Scientist: The target is a nucleotidyltransferase family protein from Comamonadaceae: MHGFAAPTPLDDVDVVYFDSGLVRTTQDAEFESYLRKVMPSLAWEVTNQATVHRWFAEHLGQTVAPLLSLEDGVATWPEVATCVGVFLRPDDSIGVVAPHGVDDLFGLVVRHNPVRADAQTYRERVASKRFAARRPLLTIHPA

The starting minibinder is: MPRFVVALSDEFLDDPDALEFVTLDDGRKIVVIRRPDGYDLVIEPDLTVSRVREPFDPREYRRR

The predicted pose of the binder on its target:
């Protein structure tokens, strides 16, 4: 959901999780409020990947299958290179979620991921983020 | 408590000052993510991640 939304400012921090249990509709906002209390200088956005299909139905009129895991959620994000997330393990090491690997990230390639984002969504993101102007070394593929 | 994951995507695509792509002398590529706490995160192509204190010269990076 937030990975598909309109462009966000640089200081936005998108946090995702997966909770398929009986969750309150306010649960994302409760996590956001906690994070804003702890570190108010960042614009936290928290999204449960287990419920994003409801957003598609409510806001886009699209029926999509529920996601089955956190990794499934990351795999749907609009650009292949952006299907990457990091997390902190209890021993302070950093884990990575990268369901499509990291070849495009390290290759400086912006490429449409068609798993859930359609070509128009991808084109709108490329235009609004101004990737070519901000990062001239990127190779930007058409949808 | 579910696992919380921070999306790397906005930092990669939005801000060249937050992410640096470095080709090492041996041809390996790394991604360096600057953090406000005085540490950088270094991601290698095999998904190994290291936390490195600034100041940090990416060209001298050695995998742990």
């Amino acid at each position: 959901m937030h990975g598909f939304a309109a462009p966000t400012p640089l200081d936005d921090v998108d946090v995702v999780y997966f909770d398929s249990g009986l969750v309150r509709t306010t649960q994302d906002a409760e996590f956001e409020s906690y994070l804003r209390k702890v570190m108010p200088s960042l614009a936290w956005e928290v999204t449960n990947q287990a419920t994003v299909h409801r957003w598609f139905a409510e806001h886009l009129g699209q029926t999509v299958a529920p996601l089955l895991s956190l990794e499934d959620g990351v795999a749907t994000w609009p650009e292949v290179a952006t299907c990457v997330g990091v997390f902190l393990r209890p021993d302070d090491s950093i884990g990575v979620v990268a369901p499509h690997g990291v070849d495009d990230l390290f290759g400086l390639v912006v490429r449409h991921n068609p798993v859930r984002a359609d070509a128009q969504t991808y084109r709108e993101r490329v235009a609004s983020k101004r990737f070519a102007a901000r990062r001239p070394l990127l190779t930007i593929h058409p949808a | 408590m579910p696992r919380f994951v921070v999306a790397l995507s906005d930092e990669f695509l939005d801000d060249p000052d937050a992410l640096e792509f470095v080709t090492l002398d041996d041809g390996r590529k790394i991604v360096v993510i600057r953090r406000p706490d005085g540490y950088d995160l270094v991601i290698e192509p095999d998904l190994t991640v290291s936390r490195v204190r600034e100041p940090f010269d990416p060209r001298e990076y050695r995998r742990r």

Colleague: All structures and effects on binding here are inferred from computer predictions, not measured.

Scientist: Would L19→V, in the binder's second strand, be a predicted gain or loss for binding?

Colleague: Neither one. The backbone of V19 hydrogen-bonds to target R135, but the starting design has no reliable placement to compare with. It remains the parent, meaning the best design so far.

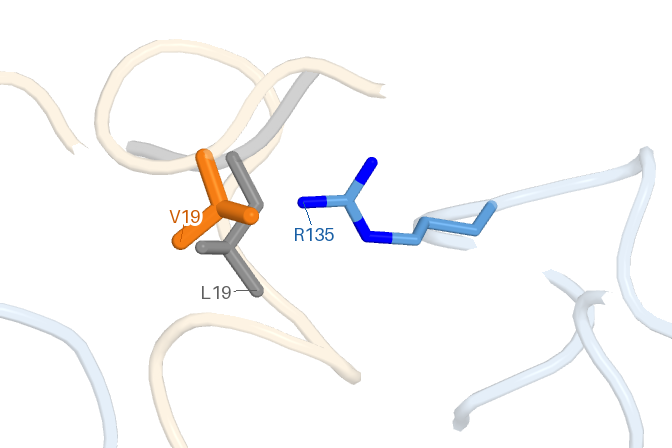
L19→V near target R135, with the old side chain gray, the new one orange and target residues blue. These views use one predicted model apiece and draw its polar contacts as dashes; the text follows the consensus of the predictions, so the two can differ.

Scientist: What happens to predicted binding with the strand changes L19→R, V31→I and R51→Q together?

Colleague: It's roughly unchanged. Neither mutant nor parent settles convincingly on the target, so there are no contacts to interpret. The parent stays.

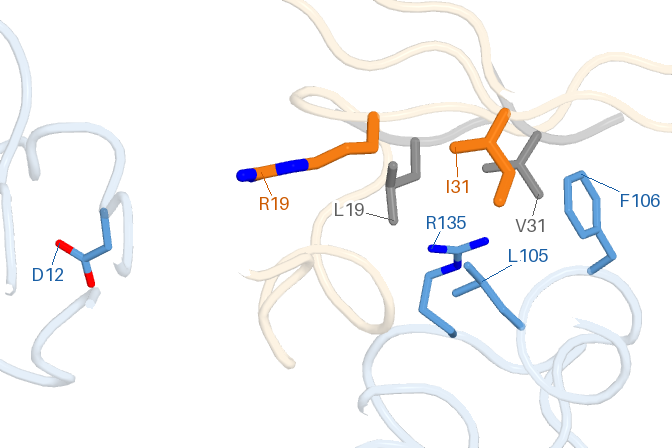
V31→I and L19→R with target D12, L105, F106 and R135.

Scientist: After L47→G and V52→S in the fifth strand, plus P58→R in a loop, does predicted binding go down?

Colleague: No, it stays level. The placement is still uncertain, so this says little about those positions, and the changes are dropped.

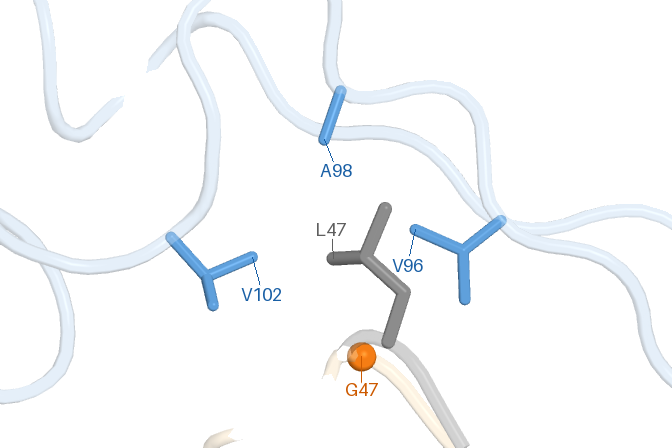
L47→G with target V96, A98 and V102.

Scientist: If L19→M were the only difference from the parent, would predicted binding remain the same?

Colleague: No, it would increase, and this mutant becomes the parent. The backbone of M19 hydrogen-bonds to target R135. Valine makes that bond too without a gain, so the contact doesn't explain the improvement.

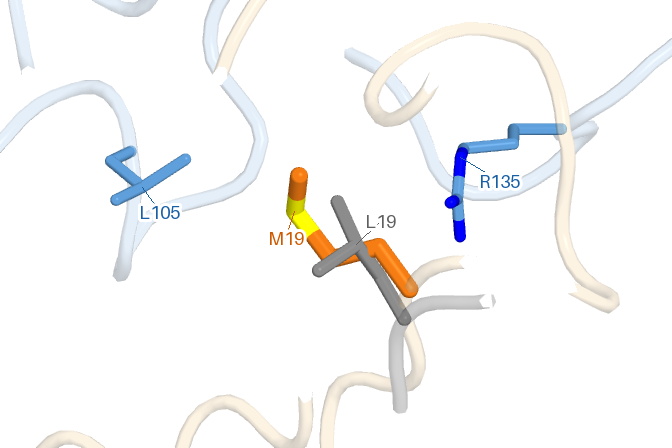
L19→M with target L105 and R135.

Scientist: Is V49→F, in the fifth strand, a predicted gain or loss?

Colleague: A loss. Binder V49 rests against target I94, whereas the mutant has no dependable placement. The ring may be too bulky for a spot that suits a compact hydrophobic side chain. Valine stays.

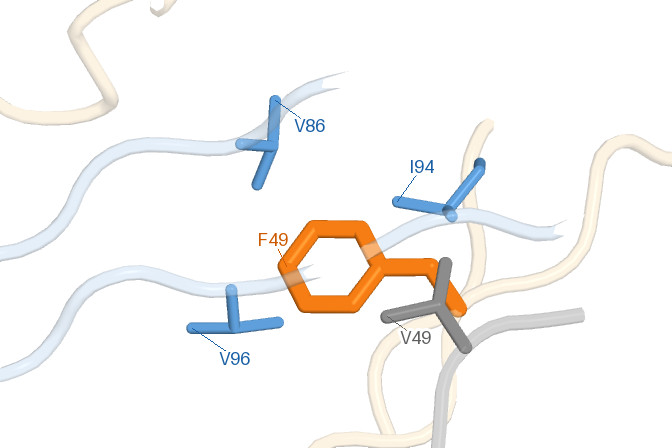
V49→F with target V86, I94 and V96.

Scientist: What happens to modelled binding if we go with I43→P in the fourth strand?

Colleague: It gets much weaker, so isoleucine stays. Binder I43 lies against target F106, and with proline the docking becomes uncertain. Proline lacks a backbone NH, so it may disrupt the strand as well as remove that hydrophobic contact.

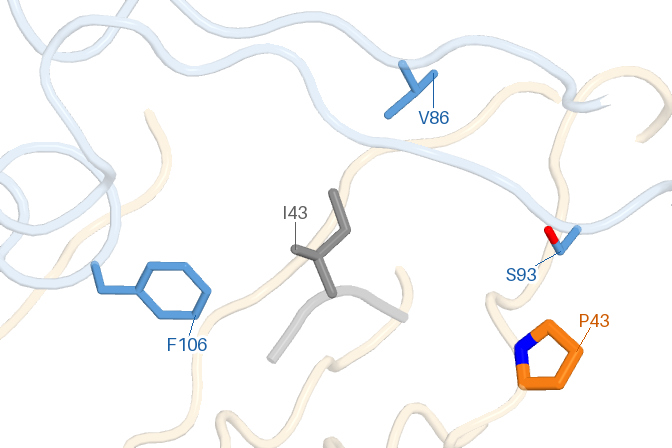
I43→P laid onto the parent's pose, with target V86, S93 and F106.

Scientist: After K29→Q, in the third strand, does predicted binding drop?

Colleague: No, it rises sharply, giving a new parent. Lysine only grazes target F106, while glutamine sits against it, perhaps because a neutral side chain is easier to bury there. Elsewhere, binder R3 gains contact with target L70, and binder F12 with target V110. The gain comes despite binder L8 losing its packing with target V84 and binder D10 approaching the similarly charged target D12.

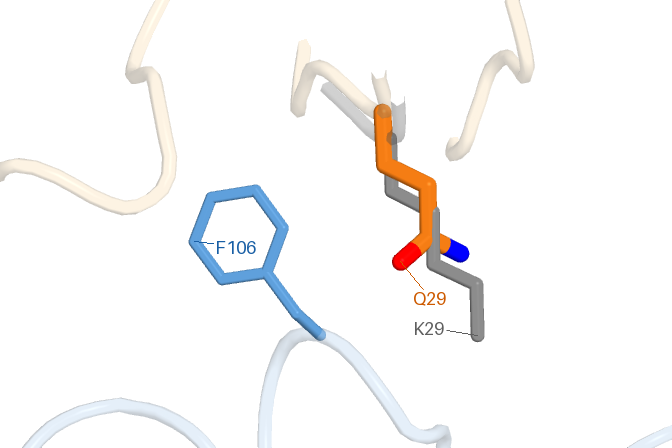
K29→Q with target F106.

Scientist: With only P45→M, in a loop, would predicted binding remain the same?

Colleague: No, it would fall steeply. Binder P45 also leans on target F106, and the mutant cannot be placed reliably. Proline's rigid ring probably holds the loop in a shape that flexible methionine cannot maintain. The parent stays.

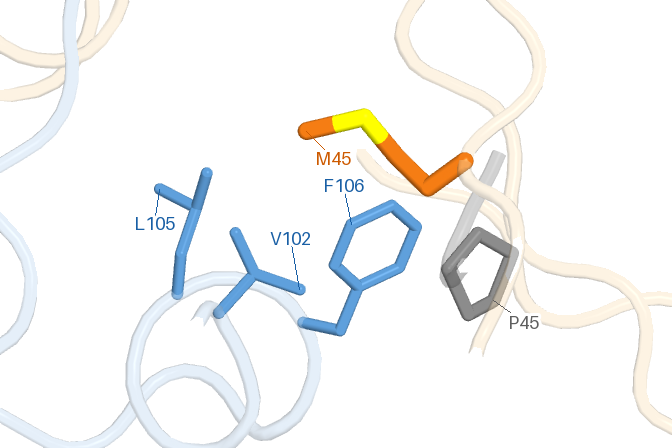
P45→M laid onto the parent's pose, with target V102, L105 and F106.

Scientist: Would R34→M, in the third strand, be a predicted gain or loss?

Colleague: A large loss, so arginine stays. It merely brushes target M1, and methionine makes no lasting contact, which hardly explains the drop. The effect may be indirect: binder R3, F12 and L47 lose their packing with target L70, R135 and V96 respectively, although binder L8 regains target V84.

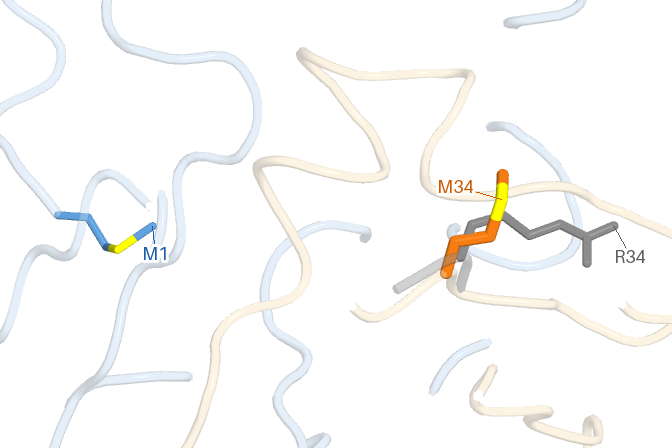
R34→M with target M1.

Scientist: What happens to predicted binding with the strand changes A7→P, V22→L and V31→I?

Colleague: It improves, and all three enter the parent. Binder A7 has a backbone hydrogen bond with target D14 and touches target W77. Proline gives up the bond but nestles against both. Position 22 has no consistent target contact either way, while the larger I31 keeps target F106 and also reaches L105. Binder D10 no longer sits near target D12. Better packing and less repulsion may help, but no single change can be credited.

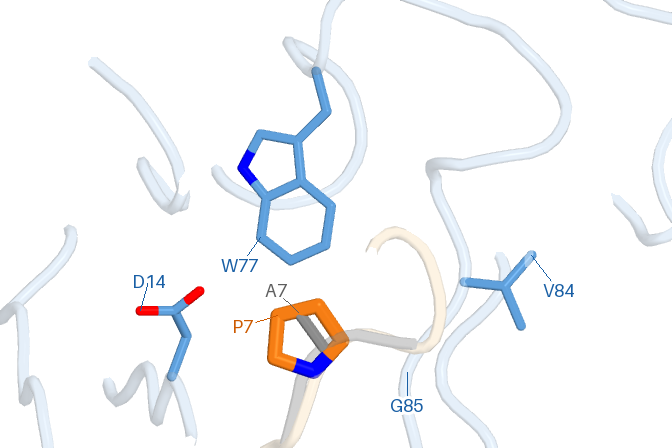
A7→P with target D14, W77, V84 and G85.

Scientist: After F12→Q in the first helix, with F21→W and Q29→M in the strands, does predicted binding go down?

Colleague: Yes, a long way, so none is kept. Binder F12 lies among target A81, L105, L108, V110, R135 and L138; glutamine retains only the backbone hydrogen bond to R135. Binder W21 still touches target L108 and R135 but trades packing against L105 for a hydrogen bond to its backbone. Binder M29 adds target L108 to F106.

Binder D10 and E11 gain salt bridges to target R125 and K129 respectively, while binder L8 and S9 lose packing with target V86 and T82. Emptying F12's largely hydrophobic site is a plausible cause, though the changes aren't separated.

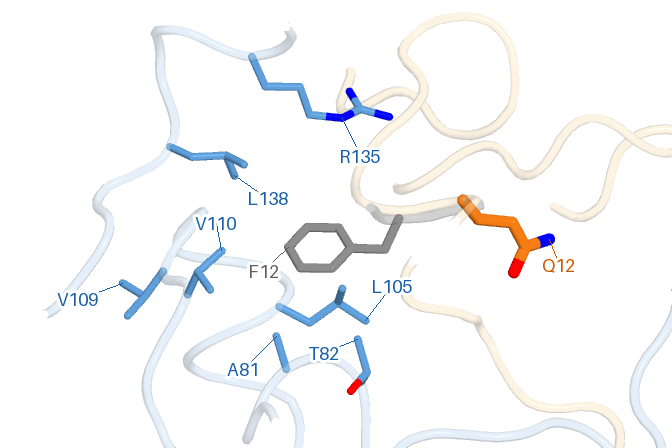
F12→Q with target A81, L105, V110, R135 and L138.

Scientist: With V6→E, L8→F and R51→T as the only differences, would predicted binding remain the same?

Colleague: No, it would decrease greatly, and the parent stays. Binder V6, in the first strand, and L8, in the first helix, pair their backbones with target V86 and V84 respectively, and L8 packs against both. Binder R51 touches target I94 and holds target D92 through a salt bridge and a bond to its backbone. The mutant's placement is unreliable. Added charge or bulk could disturb the pairing, and threonine cannot form the salt bridge; any of these might contribute.

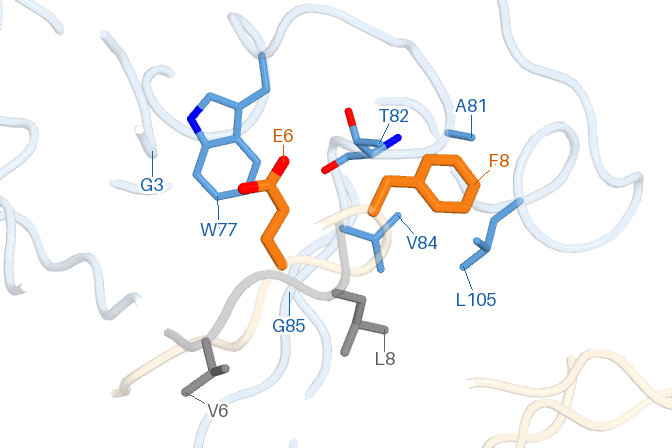
L8→F and V6→E laid onto the parent's pose, with target W77, T82, V84 and G85.

Scientist: Would D14→W in the first helix, with I30→Y and L47→W in the strands, be a predicted gain or loss?

Colleague: A large loss, and all are dropped. Binder D14 forms salt bridges with target K129 and R134, and its backbone also bonds to R134. Binder I30 skims target F106, and binder L47 rests on target V96 and V102. With the aromatics, no trustworthy arrangement emerges. Lost charge pairing or crowding could be responsible.

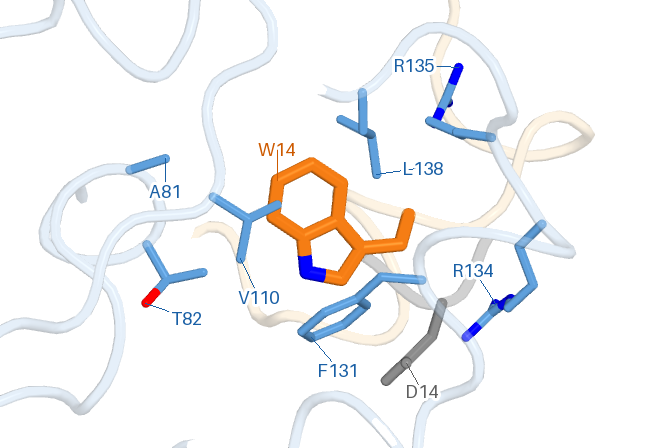
D14→W with target T82, F131, R134 and R135.

Scientist: What happens to predicted binding if we go with L47→R alone?

Colleague: Nothing really, so leucine stays. Arginine keeps the contact with target V96, loses V102 and hydrogen-bonds to the backbone of target A98. Its hydrocarbon stem and polar tip may together make up for the leucine.

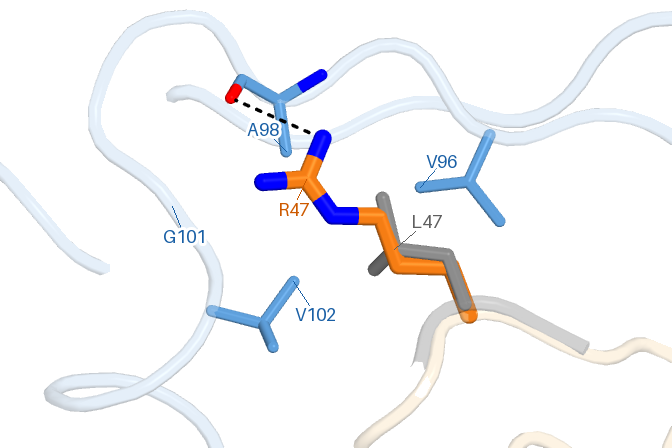
L47→R with target V96, A98 and V102.

Scientist: After E11→A, in the first helix, does predicted binding go down?

Colleague: No, it stays level. Both residues hydrogen-bond to target R135 through their backbone, which probably makes the side chain dispensable. The parent keeps glutamate.

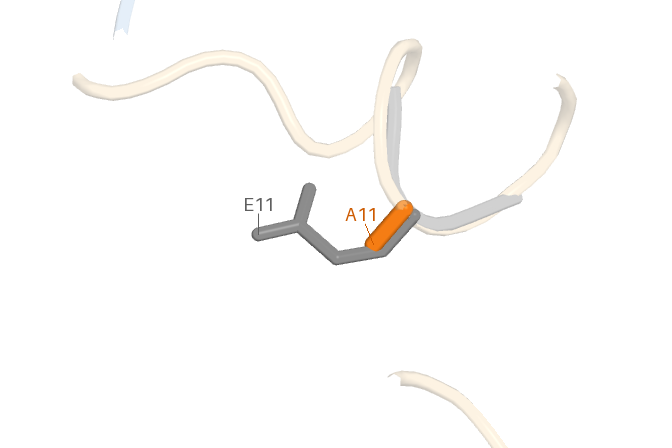
E11→A, with no target residue close enough to be drawn.

Scientist: If E60→N, in a loop, were the only difference, would predicted binding remain the same?

Colleague: Yes, about the same. Neither residue makes persistent contact with the target, so the charge seems to matter little. The parent stays.

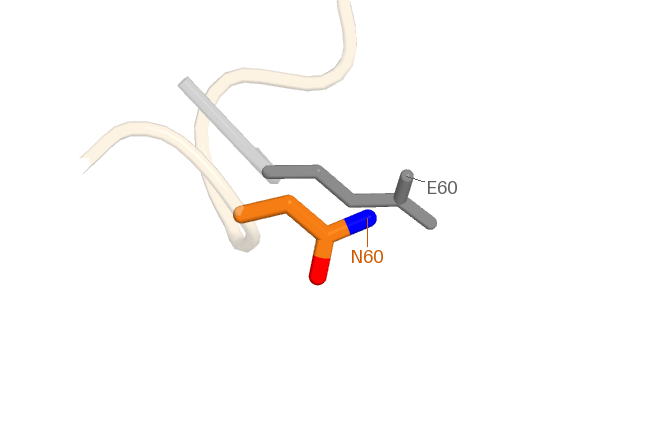
E60→N, with no target residue close enough to be drawn.

Scientist: Which design is best overall?

Colleague: The one carrying A7→P, L19→M, V22→L, K29→Q and V31→I. It has a confidently modelled interface and is predicted to bind far better than the start. Its sequence is: MPRFVVPLSDEFLDDPDAMEFLTLDDGRQIIVIRRPDGYDLVIEPDLTVSRVREPFDPREYRRR

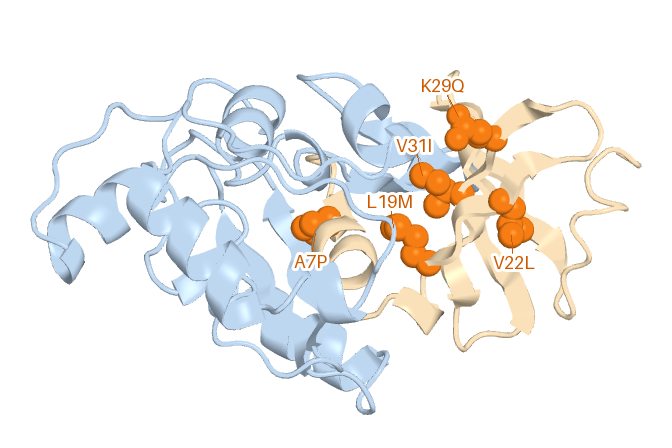
The whole final complex, with the target pale blue, the binder pale orange and side chains that differ from the start as orange spheres.

Scientist: What does this target want from a binder?

Colleague: The predictions favor backbone pairing surrounded by hydrophobic packing. Binder V5, V6 and L8 pair with target V16, V86 and V84. Aromatic side chains at binder 12 and 21 cover the patch around target L105, L108 and R135. Target F106 suits uncharged neighbors, namely binder Q29, I31 and P45, and target I94 suits a compact valine at binder 49. Methionine is the preferred residue tried at binder 19.

Complementary charges complete the modelled interface: binder D14 with target K129 and R134, binder R51 with target D92, and binder R3 with target E71. Binder positions 11 and 60 tolerate the substitutions tried, and 47 accepts arginine.

The predictions argue against proline at binder 43, phenylalanine at 49, and methionine in place of P45 or R34. Less certainly, since those changes come in groups, they discourage making binder F12 polar, adding charge or bulk at binder 6 and 8, or removing the charges of binder D14 and R51.